Scientist: The target is an ArsR family transcriptional regulator from Rathayibacter: MSEYVRPANLTEALDRAIDVLGNRVKVAALLALQEGGATGTELAARLGVSQVLVRYHLVALERLGILTVEPPRSEVDVRRRYFHVDRSALACLVDALNVVLSNTSTEMLPIGGASRTSGLGRADRPAR

The starting antibody Fv is: VH: QVQLLQGGAGLLKPSETLSLTCAVYGGSLSDYSWSWIRQPPGKGLEWIGEIIHEGYTNYNPSLESRISISVDTSKNQVFLRVRFVTAADTAVYFCSGAWLGDDGDGAFEIWGQGTMVTVSS VL: DIVMTQSPLSLPVTPGEPASISCRSSQSLLLDDDYITAVWYLQKPGQAPHLLIYLDSKLYSGVPGRFSGSGSGTDFTLKISRVEVEDVGVYYCMQNLEFPHTFGQGTKLEIK

A model of the two together, with the target as the first chain:
Amino acid sequence: MSEYVRPANLTEALDRAIDVLGNRVKVAALLALQEGGATGTELAARLGVSQVLVRYHLVALERLGILTVEPPRSEVDVRRRYFHVDRSALACLVDALNVVLSNTSTEMLPIGGASRTSGLGRADRPAR
Amino acid sequence: QVQLLQGGAGLLKPSETLSLTCAVYGGSLSDYSWSWIRQPPGKGLEWIGEIIHEGYTNYNPSLESRISISVDTSKNQVFLRVRFVTAADTAVYFCSGAWLGDDGDGAFEIWGQGTMVTVSS
Amino acid sequence: DIVMTQSPLSLPVTPGEPASISCRSSQSLLLDDDYITAVWYLQKPGQAPHLLIYLDSKLYSGVPGRFSGSGSGTDFTLKISRVEVEDVGVYYCMQNLEFPHTFGQGTKLEIK
Repeated sequence: MSEYVRPANLTEALDRAIDVLGNRVKVAALLALQEGGATGTELAARLGVSQVLVRYHLVALERLGILTVEPPRSEVDVRRRYFHVDRSALACLVDALNVVLSNTSTEMLPIGGASRTSGLGRADRPAR
Repeated sequence: QVQLLQGGAGLLKPSETLSLTCAVYGGSLSDYSWSWIRQPPGKGLEWIGEIIHEGYTNYNPSLESRISISVDTSKNQVFLRVRFVTAADTAVYFCSGAWLGDDGDGAFEIWGQGTMVTVSS
Repeated sequence: DIVMTQSPLSLPVTPGEPASISCRSSQSLLLDDDYITAVWYLQKPGQAPHLLIYLDSKLYSGVPGRFSGSGSGTDFTLKISRVEVEDVGVYYCMQNLEFPHTFGQGTKLEIK
């Protein structure tokens, strides 16, 4: 049973983008991986988070196709497995957010100058 | 099978520096994260900190200002230093390892037998 | 810091009887329905601790099948279906979700 409310007006792509880009550990891991591939334990050490927590998020990103692994998954436990960003997949994820920027006219939205969303309610993190 | 052999200090005076070693046999330092955990006589366990590879450390904030954990890969050894010791640092000190492979879950699967450290008054 | 609270702190048992040890965390250790970051150790007299159970319910290699773990986000239980004399020692729960990693106070299991 899901612990999170998922409003009906969200497409699957937008909902996925929120799940990834709305998560501090996932975003921090993606930022760290821009410098090159890393193991989950190296990322845990760099980010100051536990091995269990970072690995949970890295595997989630891999399942979404945002990260790839080296060597590829097999039945054999590998002592060192490197996670790499699939930049094309990440770009698609980010692009899914563009629906929030829709206009009713032919205006072009400037990069980095987009109007802020205001009046949105703030809710505490969902709990279960 | 990986085994840990601990060595280093026994009896210290207040304000001295505690120095402990943990030698790793039958395995590589790079395959595990290494932690130090201590246990005052008759009391529970306290995690001191960890080191991964030769540079990344995470320390218990309660001890952070006084401790350092390091490795010597050429000797396959892990080290703990605790500065400015007091009687409160009297404990058995354990080194332990957690597997870094795919099946790793951060649990401490390898333990040294412990080193008793006593800080006199 | 996540506080881990064990009960009972002392548990006298007769060999062959079941035993149950509880642990409660001050914050949820649940990341997923089947991904709970609770760990159990046994420290036998005069020895270092050794791993019994990881990820709440998974038995470490070589641990006898009479041991089991279960839990929710904040409440965890270690069970021994039939206690043996060799099970004597102090049982510790631990969380490894965040730093610092923290242990319960310990439960001393003794033979009556």

Where does it sit?

Colleague: Across a helical surface that includes T41, Q51, V52, R55 and Y56, and loops carrying S50 and R73 to R81. Target residues have no prefix, while H: and L: mark the heavy and light chains, each numbered sequentially. All structures and binding effects here are a model's predictions, not measurements.

Scientist: What does H:I52L/H:H53T/H:L100D do to target engagement?

Colleague: It probably strengthens it, and becomes the running best. In CDR-H3, H:D100 keeps leucine's backbone hydrogen bond to R55, adding a salt bridge to it and a hydrogen bond to Q51. In CDR-H2, H:L52 extends its packing from T41 to Q51, and H:T53 preserves a hydrogen bond to R80. An acid beside arginine plausibly helps, though no mutation is isolated.

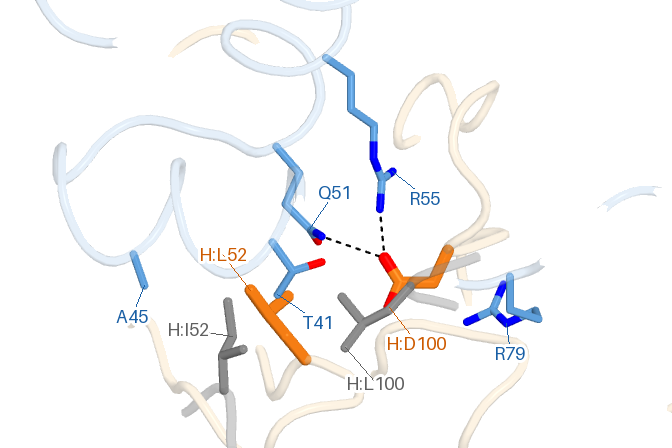
H:L100D and H:I52L near T41, Q51 and R55, with old side chains gray, new ones orange and target residues blue. Here and below, any dashes link polar atoms that lie close in one sampled model; some don't hold up in repeat predictions, and the text doesn't count them.

Scientist: Is H:Y32N/H:D102N/L:Y35R likely to hurt the interaction?

Colleague: Yes, it likely does, so it is dropped. Neutralizing H:D102 removes salt bridges to R73 and R81. In CDR-L1, arginine gives up L:Y35's packing on V52 and Y56 for contact with R122, while H:N32 only grazes R79. Either loss could explain the decline.

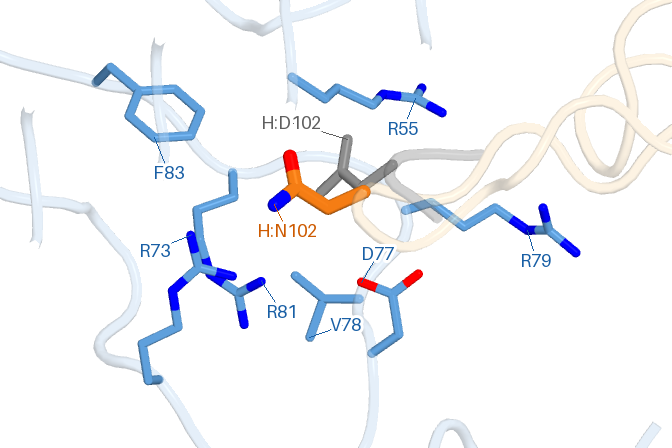
H:D102N near R73, D77 and R81.

Scientist: Would H:W99K/L:T37Y/L:H101S make the binder better?

Colleague: Probably not; it looks far worse and is discarded. Beforehand, L:T37 packs against V52, H:W99 brushes R55 and D77, and L:H101 brushes S50. The variant cannot be placed reliably, so the cause is unclear, though lysine may be unwelcome among the target's arginines.

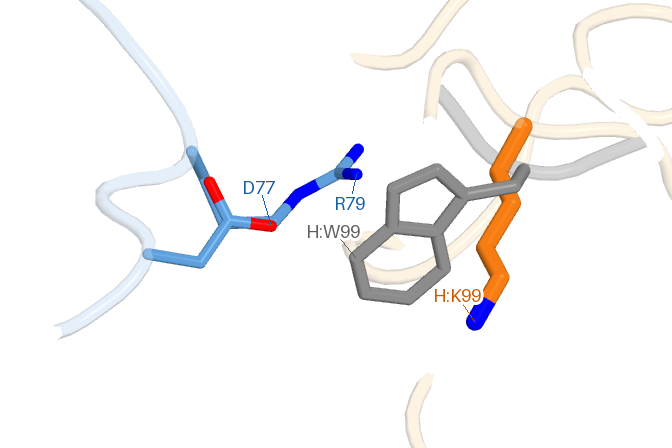
H:W99K near D77 and R79, with the variant laid onto the earlier design's pose.

Scientist: Is L:L30E bad news for binding?

Colleague: No, predicted binding rises, and this becomes the running best. The CDR-L1 leucine hardly reaches M1, and glutamate has no lasting partner. Elsewhere, H:D100 gains a hydrogen bond to T41 as H:Y56 loses its packing there. The contacts offer no clear explanation.

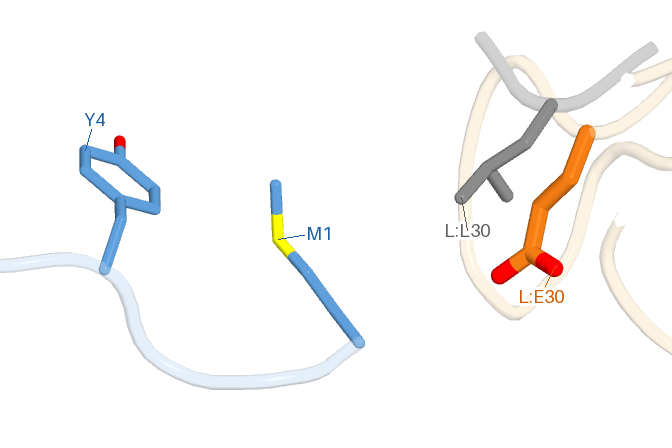
L:L30E near M1 and Y4.

Scientist: Is binding gained or reduced with H:T53Q/H:G106M/L:Y35V?

Colleague: Greatly reduced, in the prediction, so we keep the running best. H:Q53 hydrogen-bonds to R80, but H:M106 finds no partner, and valine loses L:Y35's packing on V52 and Y56. H:L52 and H:D100 also let go of Q51. Both replacements of L:Y35 accompany declines, suggesting its ring matters, although neither is tested alone.

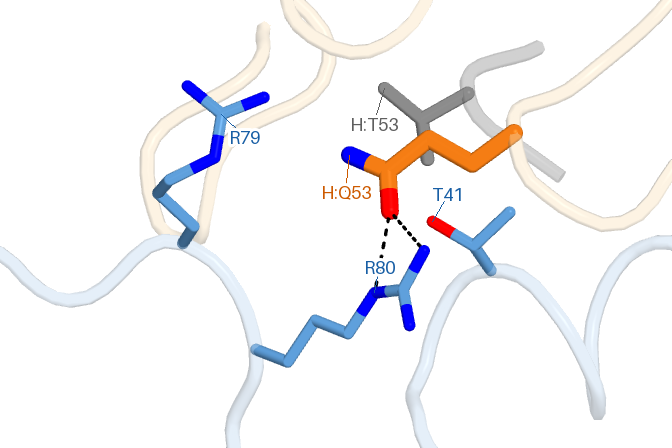
H:T53Q near T41, R79 and R80.

Scientist: Does L:N96F hurt binding?

Colleague: Yes, it is predicted to, and is left out. This CDR-L3 asparagine only skims S50 and V52. Phenylalanine packs on V52, but L:T37 loses that contact, and H:D100 loses hydrogen bonds to T41 and R55. The ring may displace neighbours more than it adds grip.

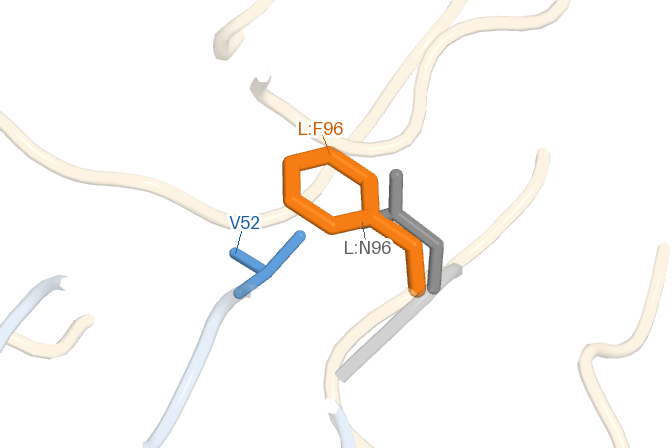
L:N96F beside V52, with the old binder laid onto the new pose.

Scientist: What do you predict for H:G104M?

Colleague: Probably stronger engagement, making it the running best. Glycine scarcely meets R55, whereas methionine packs against Q51, V52 and R55. The pose shifts, and H:W99 and H:D102 gain hydrogen bonds to D77. The same three contacts vanish as with L:N96F, so those losses alone don't decide the outcome. A flexible, nonpolar side chain seems to fill available space here.

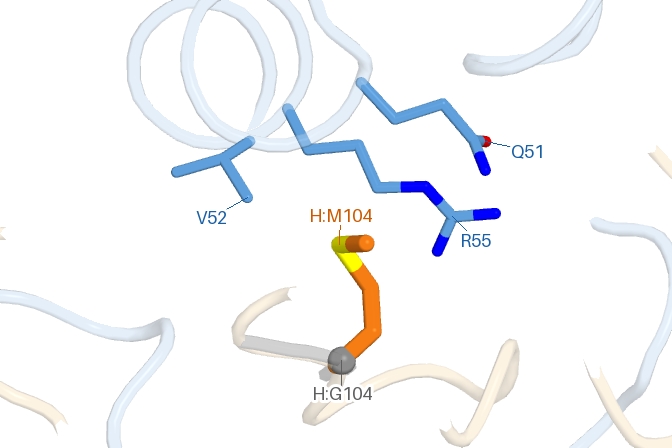
H:G104M against Q51, V52 and R55, with the old binder laid onto the new pose.

Scientist: Is H:G106D likely to harm the interaction?

Colleague: Yes, it likely does, so glycine stays. Glycine lies just within reach of V52. Aspartate packs on Q51, but the pose moves, breaking H:D100's hydrogen bond to Q51 and H:D31's salt bridge to R79. Given the earlier methionine too, this position may have little room for a side chain.

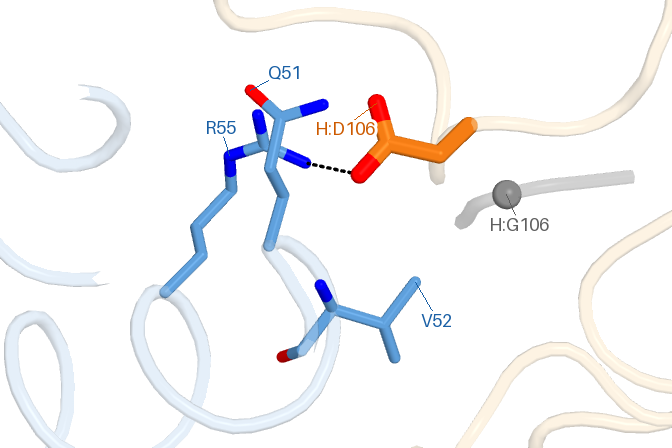
H:G106D near Q51, V52 and R55.

Scientist: Would H:D102R improve the binder?

Colleague: Probably not; it looks far worse and is rejected. Aspartate bridges R73 and R81 and makes a backbone hydrogen bond to D77. Arginine loses these, managing only a backbone hydrogen bond to R55 in a shifted pose. Positive charge facing two arginines likely outweighs any relief from removing an acid near D77.

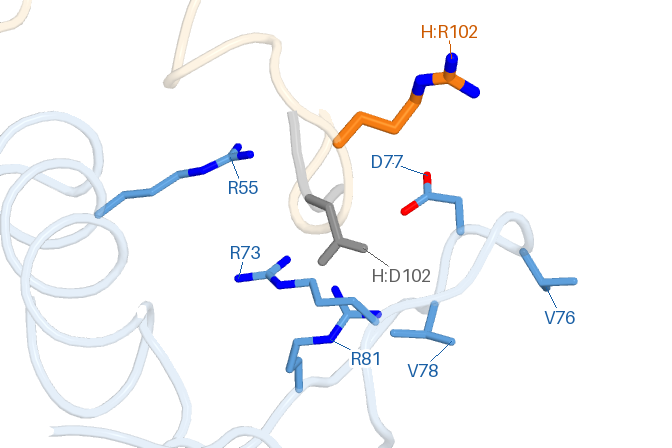
H:D102R near R55, R73, D77 and R81.

Scientist: Is H:W99Y bad news?

Colleague: No, the prediction is about neutral, and the running best stands. Both rings hydrogen-bond to D77. Tyrosine trades packing on R125 and R128 for packing on D77, and H:E109's salt bridge to R125 disappears as the pose shifts. Those contacts with the target's tail appear expendable.

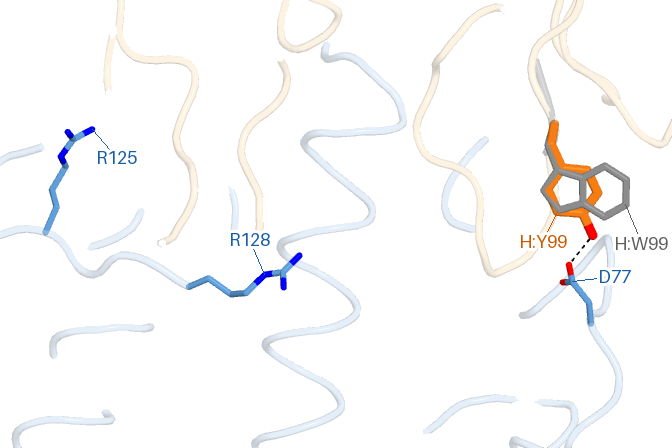
H:W99Y near D77, R125 and R128.

Scientist: Does H:Y32H/L:S61V/L:L97F raise or reduce binding?

Colleague: It is expected to reduce it, so none is kept. H:H32, like the tyrosine, has no stable contact, and L:V61 loses serine's faint touch on A127. L:F97 retains leucine's backbone hydrogen bond to S50 and packing on L53. H:D31's salt bridge to R79 is lost, which may matter, but no single mutation can be blamed.

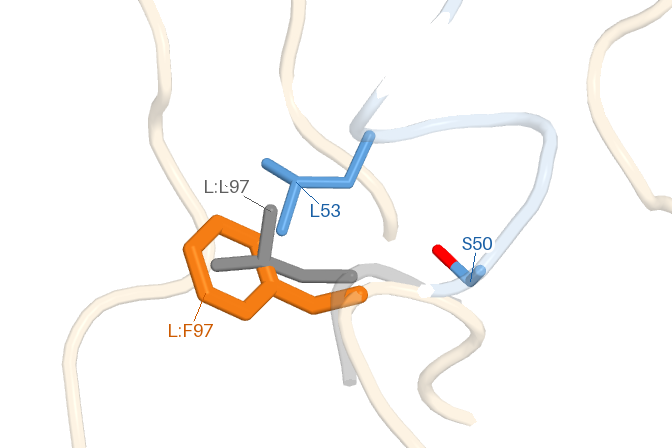
L:L97F beside S50 and L53.

Scientist: Does H:D103E hurt?

Colleague: No, modelled binding is essentially unchanged, and aspartate stays. It sits close to the similarly charged D77. Glutamate avoids that close approach and makes a backbone hydrogen bond to D77, yet the tidier contacts bring no clear benefit.

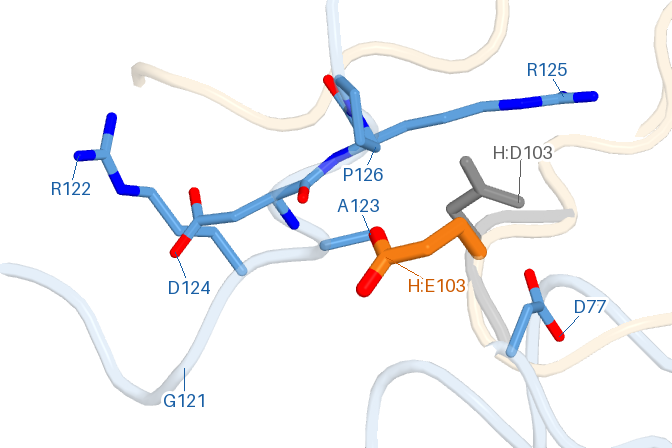
H:D103E near D77 and target residues G121 to P126.

Scientist: What do you expect from H:E54I/H:W99Y/H:D105Y?

Colleague: Probably stronger engagement, and it becomes the running best. In CDR-H2, H:E54 bridges R80 but lies near acidic E42; isoleucine gives up both and packs on T41 and E42. H:Y99 now packs against and hydrogen-bonds to both D77 and R79, while H:Y105, like the aspartate, only grazes V52. The pose shifts, and H:S33 gains a hydrogen bond to Q51. Since H:W99Y alone looks neutral, the gain presumably needs at least one of the other mutations.

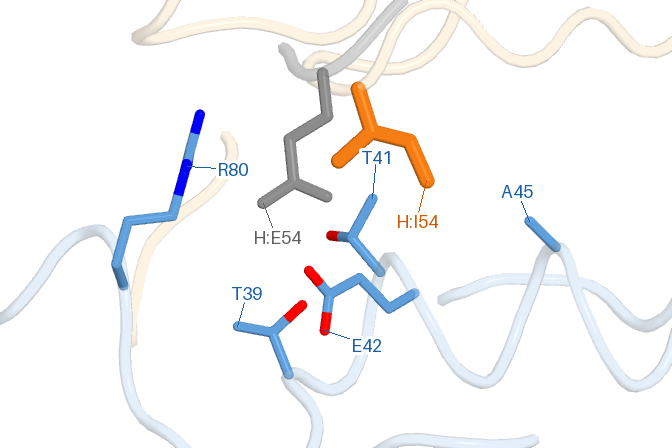
H:E54I near T41, E42 and R80.

Scientist: Is H:D102N/L:N96G/L:F99V likely to hurt?

Colleague: Yes, likely a great deal, so it is discarded. No trustworthy pose emerges, leaving the new contacts unknown. The mutations remove the charge that pairs with R73 and R81, the L:F99 ring lying on V49 and S50, and the lightly engaged L:N96 side chain. Weakening two separate anchors could explain it.

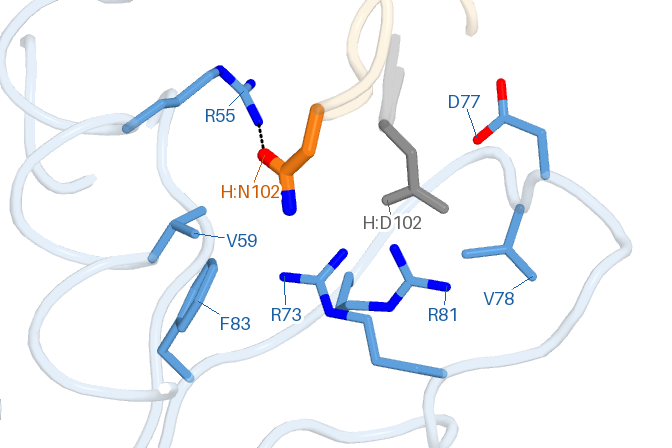
H:D102N near R73, D77, V78 and R81.

Scientist: Which design is best overall?

Colleague: The one carrying H:I52L/H:H53T/H:E54I/H:W99Y/H:L100D/H:G104M/H:D105Y/L:L30E. It is predicted to bind far better than the start, with a confidently modelled interface: VH: QVQLLQGGAGLLKPSETLSLTCAVYGGSLSDYSWSWIRQPPGKGLEWIGEILTIGYTNYNPSLESRISISVDTSKNQVFLRVRFVTAADTAVYFCSGAYDGDDMYGAFEIWGQGTMVTVSS VL: DIVMTQSPLSLPVTPGEPASISCRSSQSLELDDDYITAVWYLQKPGQAPHLLIYLDSKLYSGVPGRFSGSGSGTDFTLKISRVEVEDVGVYYCMQNLEFPHTFGQGTKLEIK

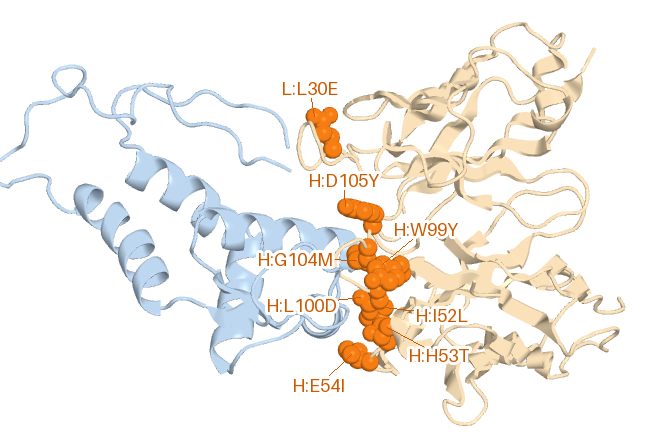
The final complex, with the target pale blue, the binder pale orange and side chains that differ from the start as orange spheres.

Scientist: So what does this target want from a binder?

Colleague: The predictions favor acids aimed at its arginines: H:D102 at R73 and R81, H:D100 at R55, and H:D31 at R79. They favor nonpolar packing from H:M104 on Q51 and R55, and from H:L52 and H:I54 around T41, plus a hydrogen-bonding aromatic at H:99 beside D77. On the light chain, they favor keeping L:Y35 on V52 and Y56, L:L31 and L:L97 on L53, and L:F99 on V49 and S50.

They disfavor reversing the charge of H:D102, probably neutralizing it too, and adding bulk at L:N96 or H:G106. Among single mutations, the clearest support is for keeping H:D102 and introducing H:M104; L:E30 also helps in the model, for unclear reasons. Most other preferences rest on grouped mutations or contacts alone.